# Nanobody variants against a Methylobacterium gnaphalii guanylate cyclase domain-containing protein

Target, the guanylate cyclase domain-containing protein: MRLQEILIEADRTMVQGPHPSTVVFADLAGFTVLTQEIGDAPAAERAAEFEALAHEVAVAKGGRLIKALGDGVMLLFGDAPSAAEAAIHLAAGASTLPPARIGLATGVIVPRDGDVFGRTVNMAARICAKARTNEVLVCEVTRAVIENAVPGAFTFAALDPVELKGFSAPVELYQTRALRPIAFGWQTTGDTPAHVSPTM

Starting nanobody, numbered sequentially: QVQLQESGGGLVQPGGSLRLSCAASGSSRIPPLMGWYRQDPGKGRELVALIGSGGESAYAGSVKGRFTISRDNAKNTVYLEMSSLKPEDTAVYYCNAKLRRSRISEDDFWGQGTQVTVSS

All structures and outcomes here were predicted computationally, and no binding was measured.

## CDR2 and its surroundings

The first variant was L50F, at a CDR2 leucine that rested against A144 in a target helix. It ranked far lower than the starting sequence. The phenylalanine still touched A144, so the contacts did not explain the drop, though a rigid ring may have fitted poorly there.

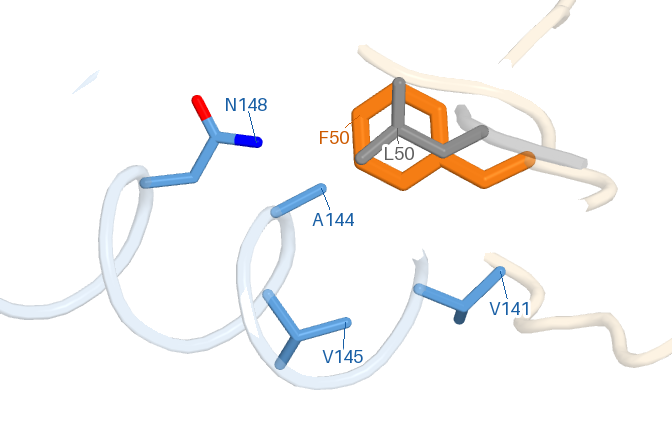
L50F beside target V141, A144, V145 and N148, with the old side chain gray, the new one orange and target residues blue. Here and below, any dashes link polar atoms that lie close in one sampled model; only those that persist from model to model count as bonds in the text.

Next came E56D/S57A/I104N. E56 lay against target M123 and V141, near the like-charged E140; S57 grazed target T106 to V108, and I104 had no steady partner. Predicted affinity increased, and this became the parent sequence. D56 touched target M123 and F167 but remained near E140. The binder also gained contacts from L50 to V141, S53 to the P170 backbone and A58 to T106, suggesting that CDR2 had settled more snugly.

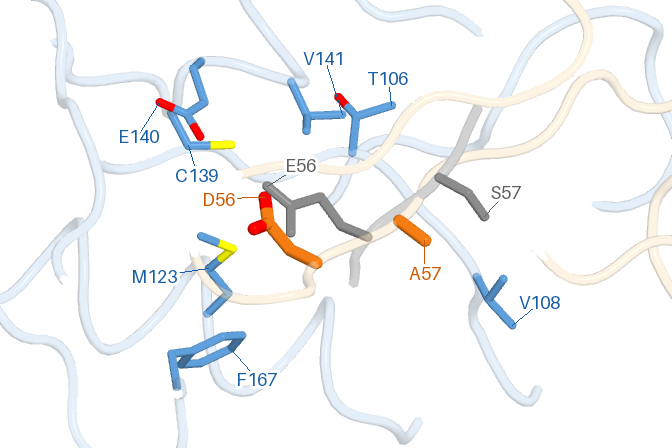
E56D/S57A near target T106, V108, M123, E140, V141 and F167.

L33I/L50F/D56G/A58T replaced residues touching target V141 (L33 and L50), A144 (L50), M123 and F167 (D56), and P20 and T106 (A58). It scored far below the parent sequence. The complex could not be modelled reliably. L50F had already done badly alone, making it a suspect.

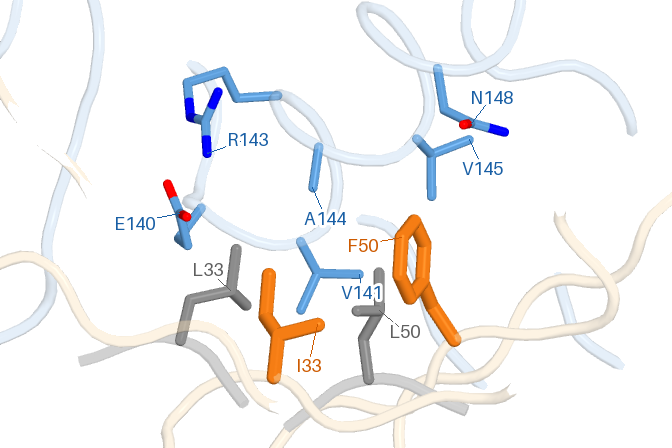
L33I/L50F beside target E140, V141 and A144.

In P32L/G52M/A57N/Y59L, the original P32 touched target E172 and Y59 touched V108, while G52 and A57 only brushed the target. This variant was predicted to bind much more weakly. No trustworthy pose emerged; methionine may have needed room that the glycine site lacked.

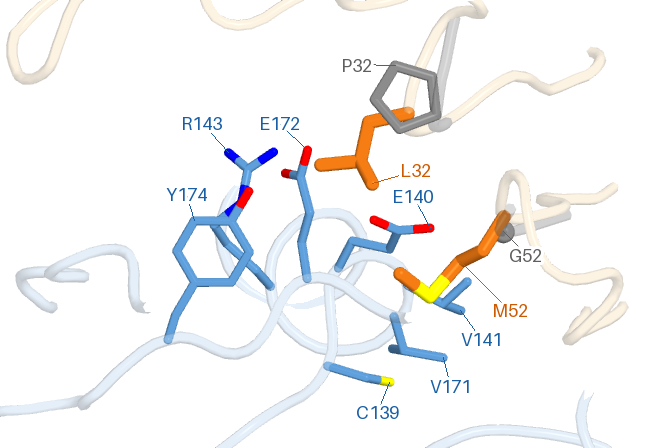
G52M/P32L overlaid on the parent pose, near target E140, V141 and E172.

I51L/A57Y/A58Y/R100T changed two lightly contacting residues, along with A58, against target P20 and T106, and R100, against target A158. It ranked lower. Y57 reached target V108, Y58 met P20 and V145, and T100 hydrogen-bonded to Y174. However, the pose shifted and binder Y59 lost V108, so the added rings may have displaced existing packing.

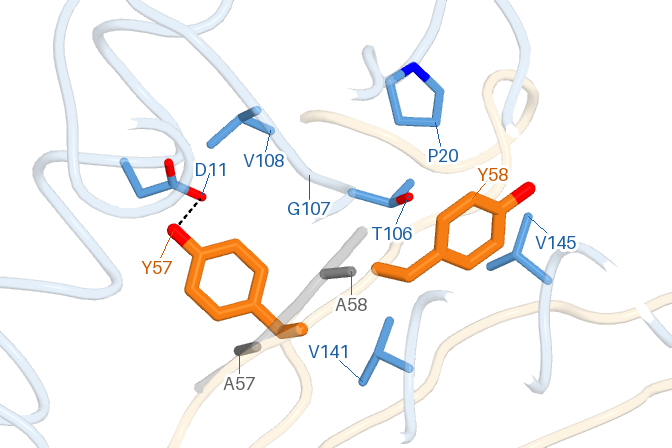
A58Y/A57Y among target P20, T106, V108 and V145.

G54A added a methyl group where the glycine backbone hydrogen-bonded to target S168. The variant was expected to be a stronger binder and became the parent sequence. A54 packed against target F167, and its backbone now bonded to R119. The methyl probably supplied a small hydrophobic contact and may have steadied the loop.

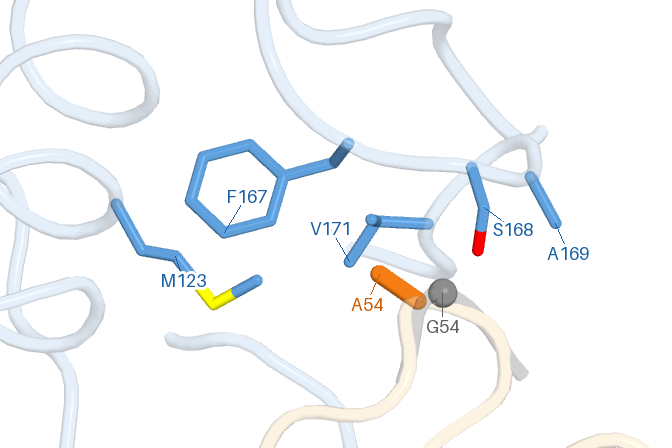
G54A near target M123, F167 and S168.

L50R/A58V/Y59E/R103S altered the packing of L50 on target V141 and A144, A58 on P20 and T106, and Y59 on V108. It also removed R103, which bonded to the target's A158 backbone and formed a salt bridge with D160. Predicted affinity decreased sharply, and the binder's placement was uncertain. Putting charges against nonpolar surface was one plausible cost.

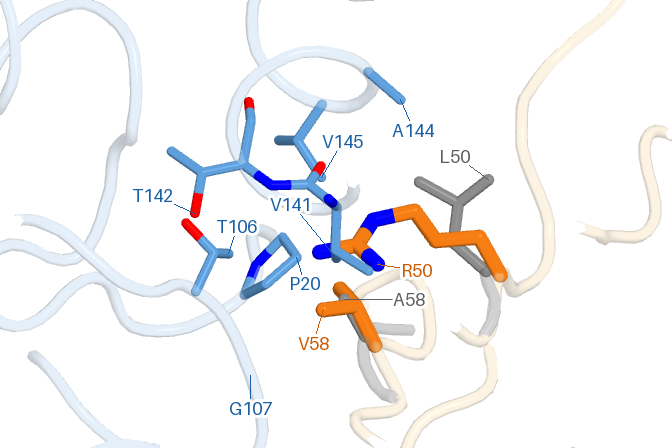
L50R/A58V superimposed on the parent pose, near target P20, T106, V141 and A144.

S53Y/A54S/D56Y/R103I replaced S53, hydrogen-bonded to target E140 and the P170 backbone; A54, against F167; D56, against M123; and R103, paired with D160. It ranked far lower, with no dependable pose. Two tyrosines may have crowded the CDR2 turn, but their effect could not be separated from the other changes.

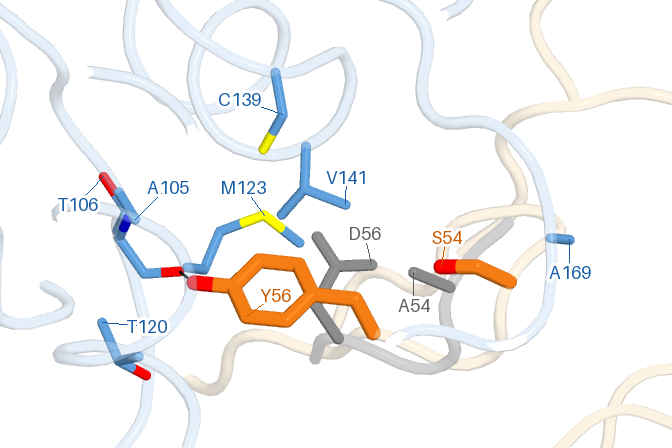
D56Y/A54S near target T106, M123, V141 and A169.

## CDR3, CDR1 and the target's charged patch

R100D reversed the charge of a CDR3 arginine that lay along target A158 and E172, hydrogen-bonded to the L159 backbone and formed a salt bridge with E172. The variant was predicted to bind far more weakly. D100 made no steady contact. Binder R29 and R101 paired with E172 instead, but the bridges from R103 to target D160 and E106 to target R143 disappeared. A short acid was probably repelled by this acidic surface, disturbing the whole loop.

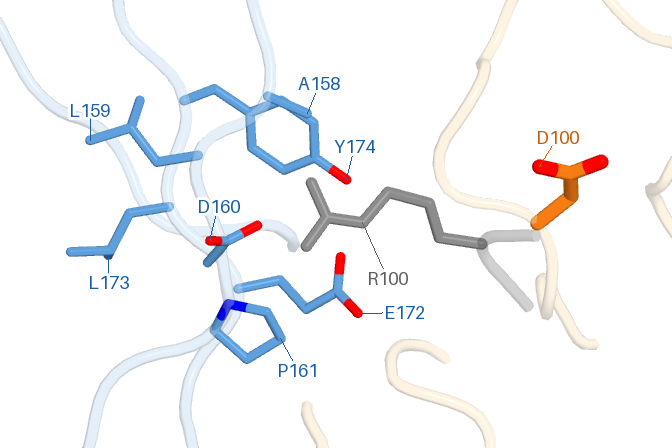
R100D near target A158, L159, D160 and E172.

In I30P/P32S/K98R/S105D, P32 had touched target E172 and K98 had grazed R143, while I30 and S105 had no steady partners. This variant scored above the parent sequence and replaced it. S32 kept the E172 contact and hydrogen-bonded to target E140. R98 formed salt bridges with target E140 and E147, despite the nearby positive R143, and binder R100 gained packing on Y174. Better pairing with the target's acids likely helped, although no change was tested alone.

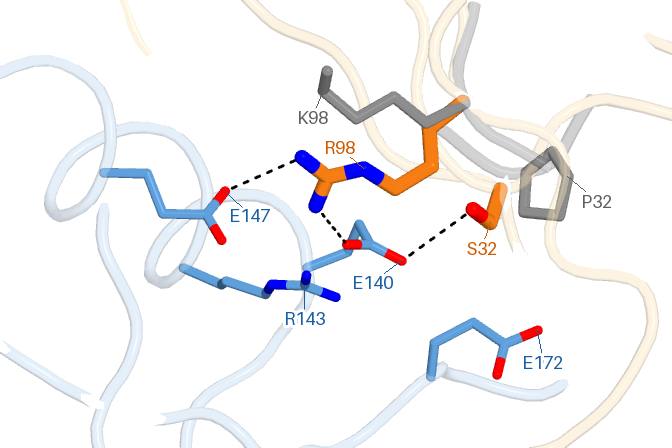
K98R/P32S among target E140, R143, E147 and E172.

## The nonpolar face and its charged edge

L33M/A58S/Y59A changed L33, against target E140 and V141, together with A58, against P20 and T106, and Y59, against V108. It was expected to be a much weaker binder. M33 kept the leucine's contacts and added target A144, but S58 and A59 only skimmed the surface. Framework K64 also lost its hydrogen bonds to the target's V15 and H19 backbone, suggesting that this flank had loosened.

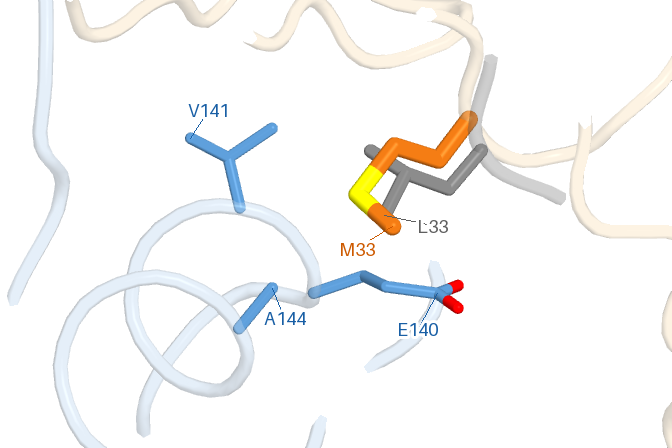
L33M beside target E140, V141 and A144.

L50I/I51L/A58I/R100K followed. L50 had covered target V141 and A144, I51 grazed V141, A58 met P20 and T106, and R100 engaged A158, L159, E172 and Y174. The variant scored far below the parent sequence. I58 touched more of the target, but I50 lost A144 and binder Y59 lost V108. K100 still contacted target E172 and Y174, yet lacked the salt bridge and the L159 bond, and sat near the like-charged R143. These conservative changes apparently preserved chemistry without preserving fit.

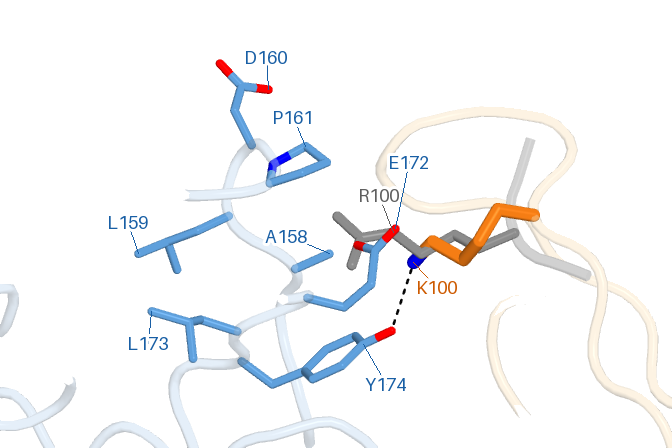
R100K near target A158, L159, E172 and Y174.

R29G/P31F/E106F changed two CDR1 residues without steady contacts, plus E106, which paired with target R143 but lay near the like-charged E140. Predicted affinity was essentially unchanged, and the parent sequence was kept. F106 packed on target A158 and Y174, while binder R98 lost its bridge to E147. New packing may have offset the lost charge pairs.

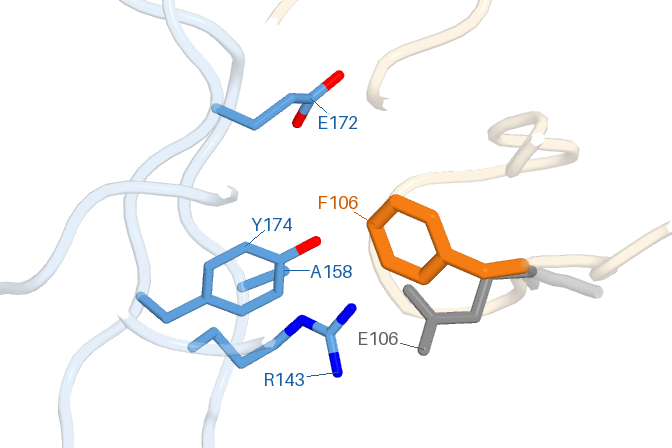
E106F among target R143, A158, E172 and Y174.

L33R/R98K/R100T/R103M replaced the leucine on target E140 and V141, and the arginines paired with target E140 and E147 (R98), E172 (R100) and D160 (R103). It ranked lower. R33 bridged to E140 but lost V141 and sat near target R143, while K98 switched to E172. T100 merely touched E172, and M103 had no steady partner. The new salt bridges seemingly did not replace the arginines' broader network.

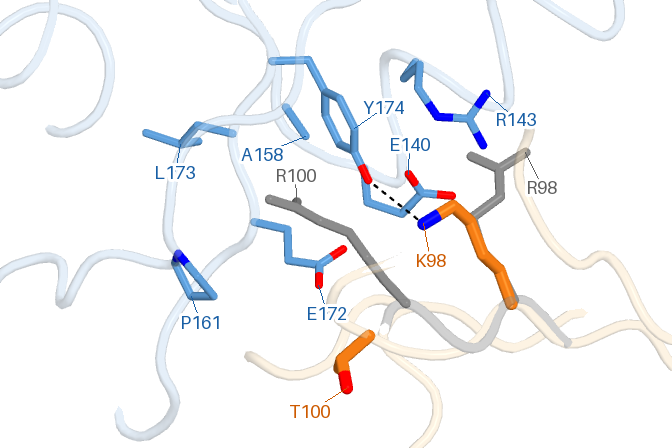
R98K/R100T near target E140, R143, E172 and Y174.

L33E/R103N/E106Q altered the residue packed on target E140 and V141 and those bridging to target D160 (R103) and R143 (E106). Predicted affinity decreased greatly, and no reliable pose was found. E33 would have placed an acid beside target E140, a likely penalty on top of losing both bridges.

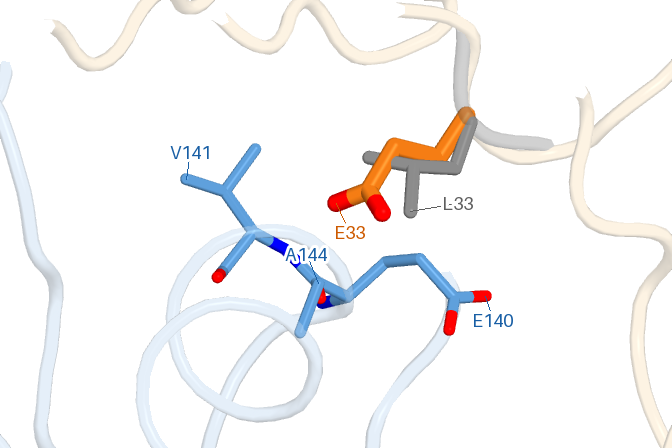
L33E overlaid on the parent pose, beside target E140, V141 and A144.

L50I/I51S/G52K/Y59G changed L50, against target V141 and A144; I51 and G52, both grazing V141; and Y59, against V108. It was predicted to bind much more weakly, and its pose was too uncertain to interpret. Removing the tyrosine ring and introducing a long, charged side chain near V141 could both have contributed.

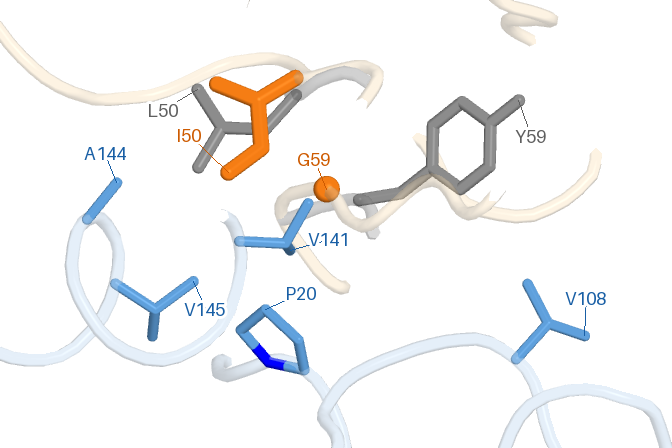
Y59G/L50I superimposed on the parent pose, near target P20, V108, V141 and A144.

## The whole interface

The best design combined E56D/S57A/I104N, G54A and I30P/P32S/K98R/S105D. It ranked far higher than the starting nanobody, with a confidently predicted interface.

Final sequence: QVQLQESGGGLVQPGGSLRLSCAASGSSRPPSLMGWYRQDPGKGRELVALIGSAGDAAYAGSVKGRFTISRDNAKNTVYLEMSSLKPEDTAVYYCNARLRRSRNDEDDFWGQGTQVTVSS

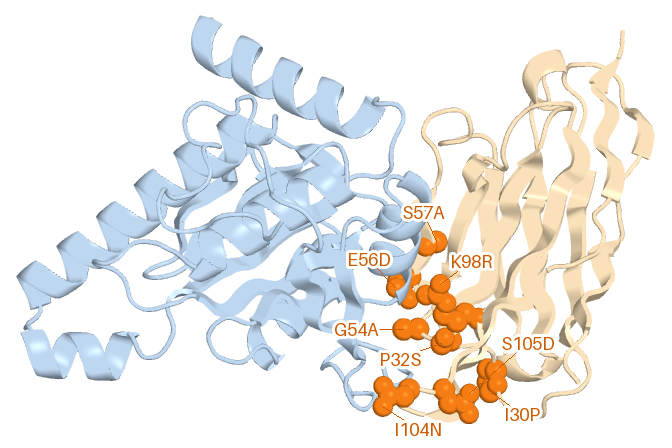
The final complex, with the target pale blue, the binder pale orange and side chains that differ from the start as orange spheres.

The predictions favor close-fitting nonpolar groups on the target's hydrophobic face: binder L33 and L50 over V141 and A144, A58 against P20 and T106, and Y59 on V108. They also favor a compact CDR2 turn, with S53 bonding to the target's P170 backbone, D56 beside M123 and A54 against F167. Of the gains, only that from A54 was isolated.

On the acidic side, they favor binder arginines: R98 for target E140 and E147, R100 for E172 and Y174, and R103 for D160, with S32 hydrogen-bonding to E140. Binder positions 29, 31 and 106 appeared more tolerant.

The clearest things to avoid are phenylalanine at binder position 50 and aspartate at 100, each heavily penalized alone. On the less direct evidence of combined changes, the predictions also disfavor bulk at 52 or 58, charge at 33 or 50, and removal of the Y59 ring.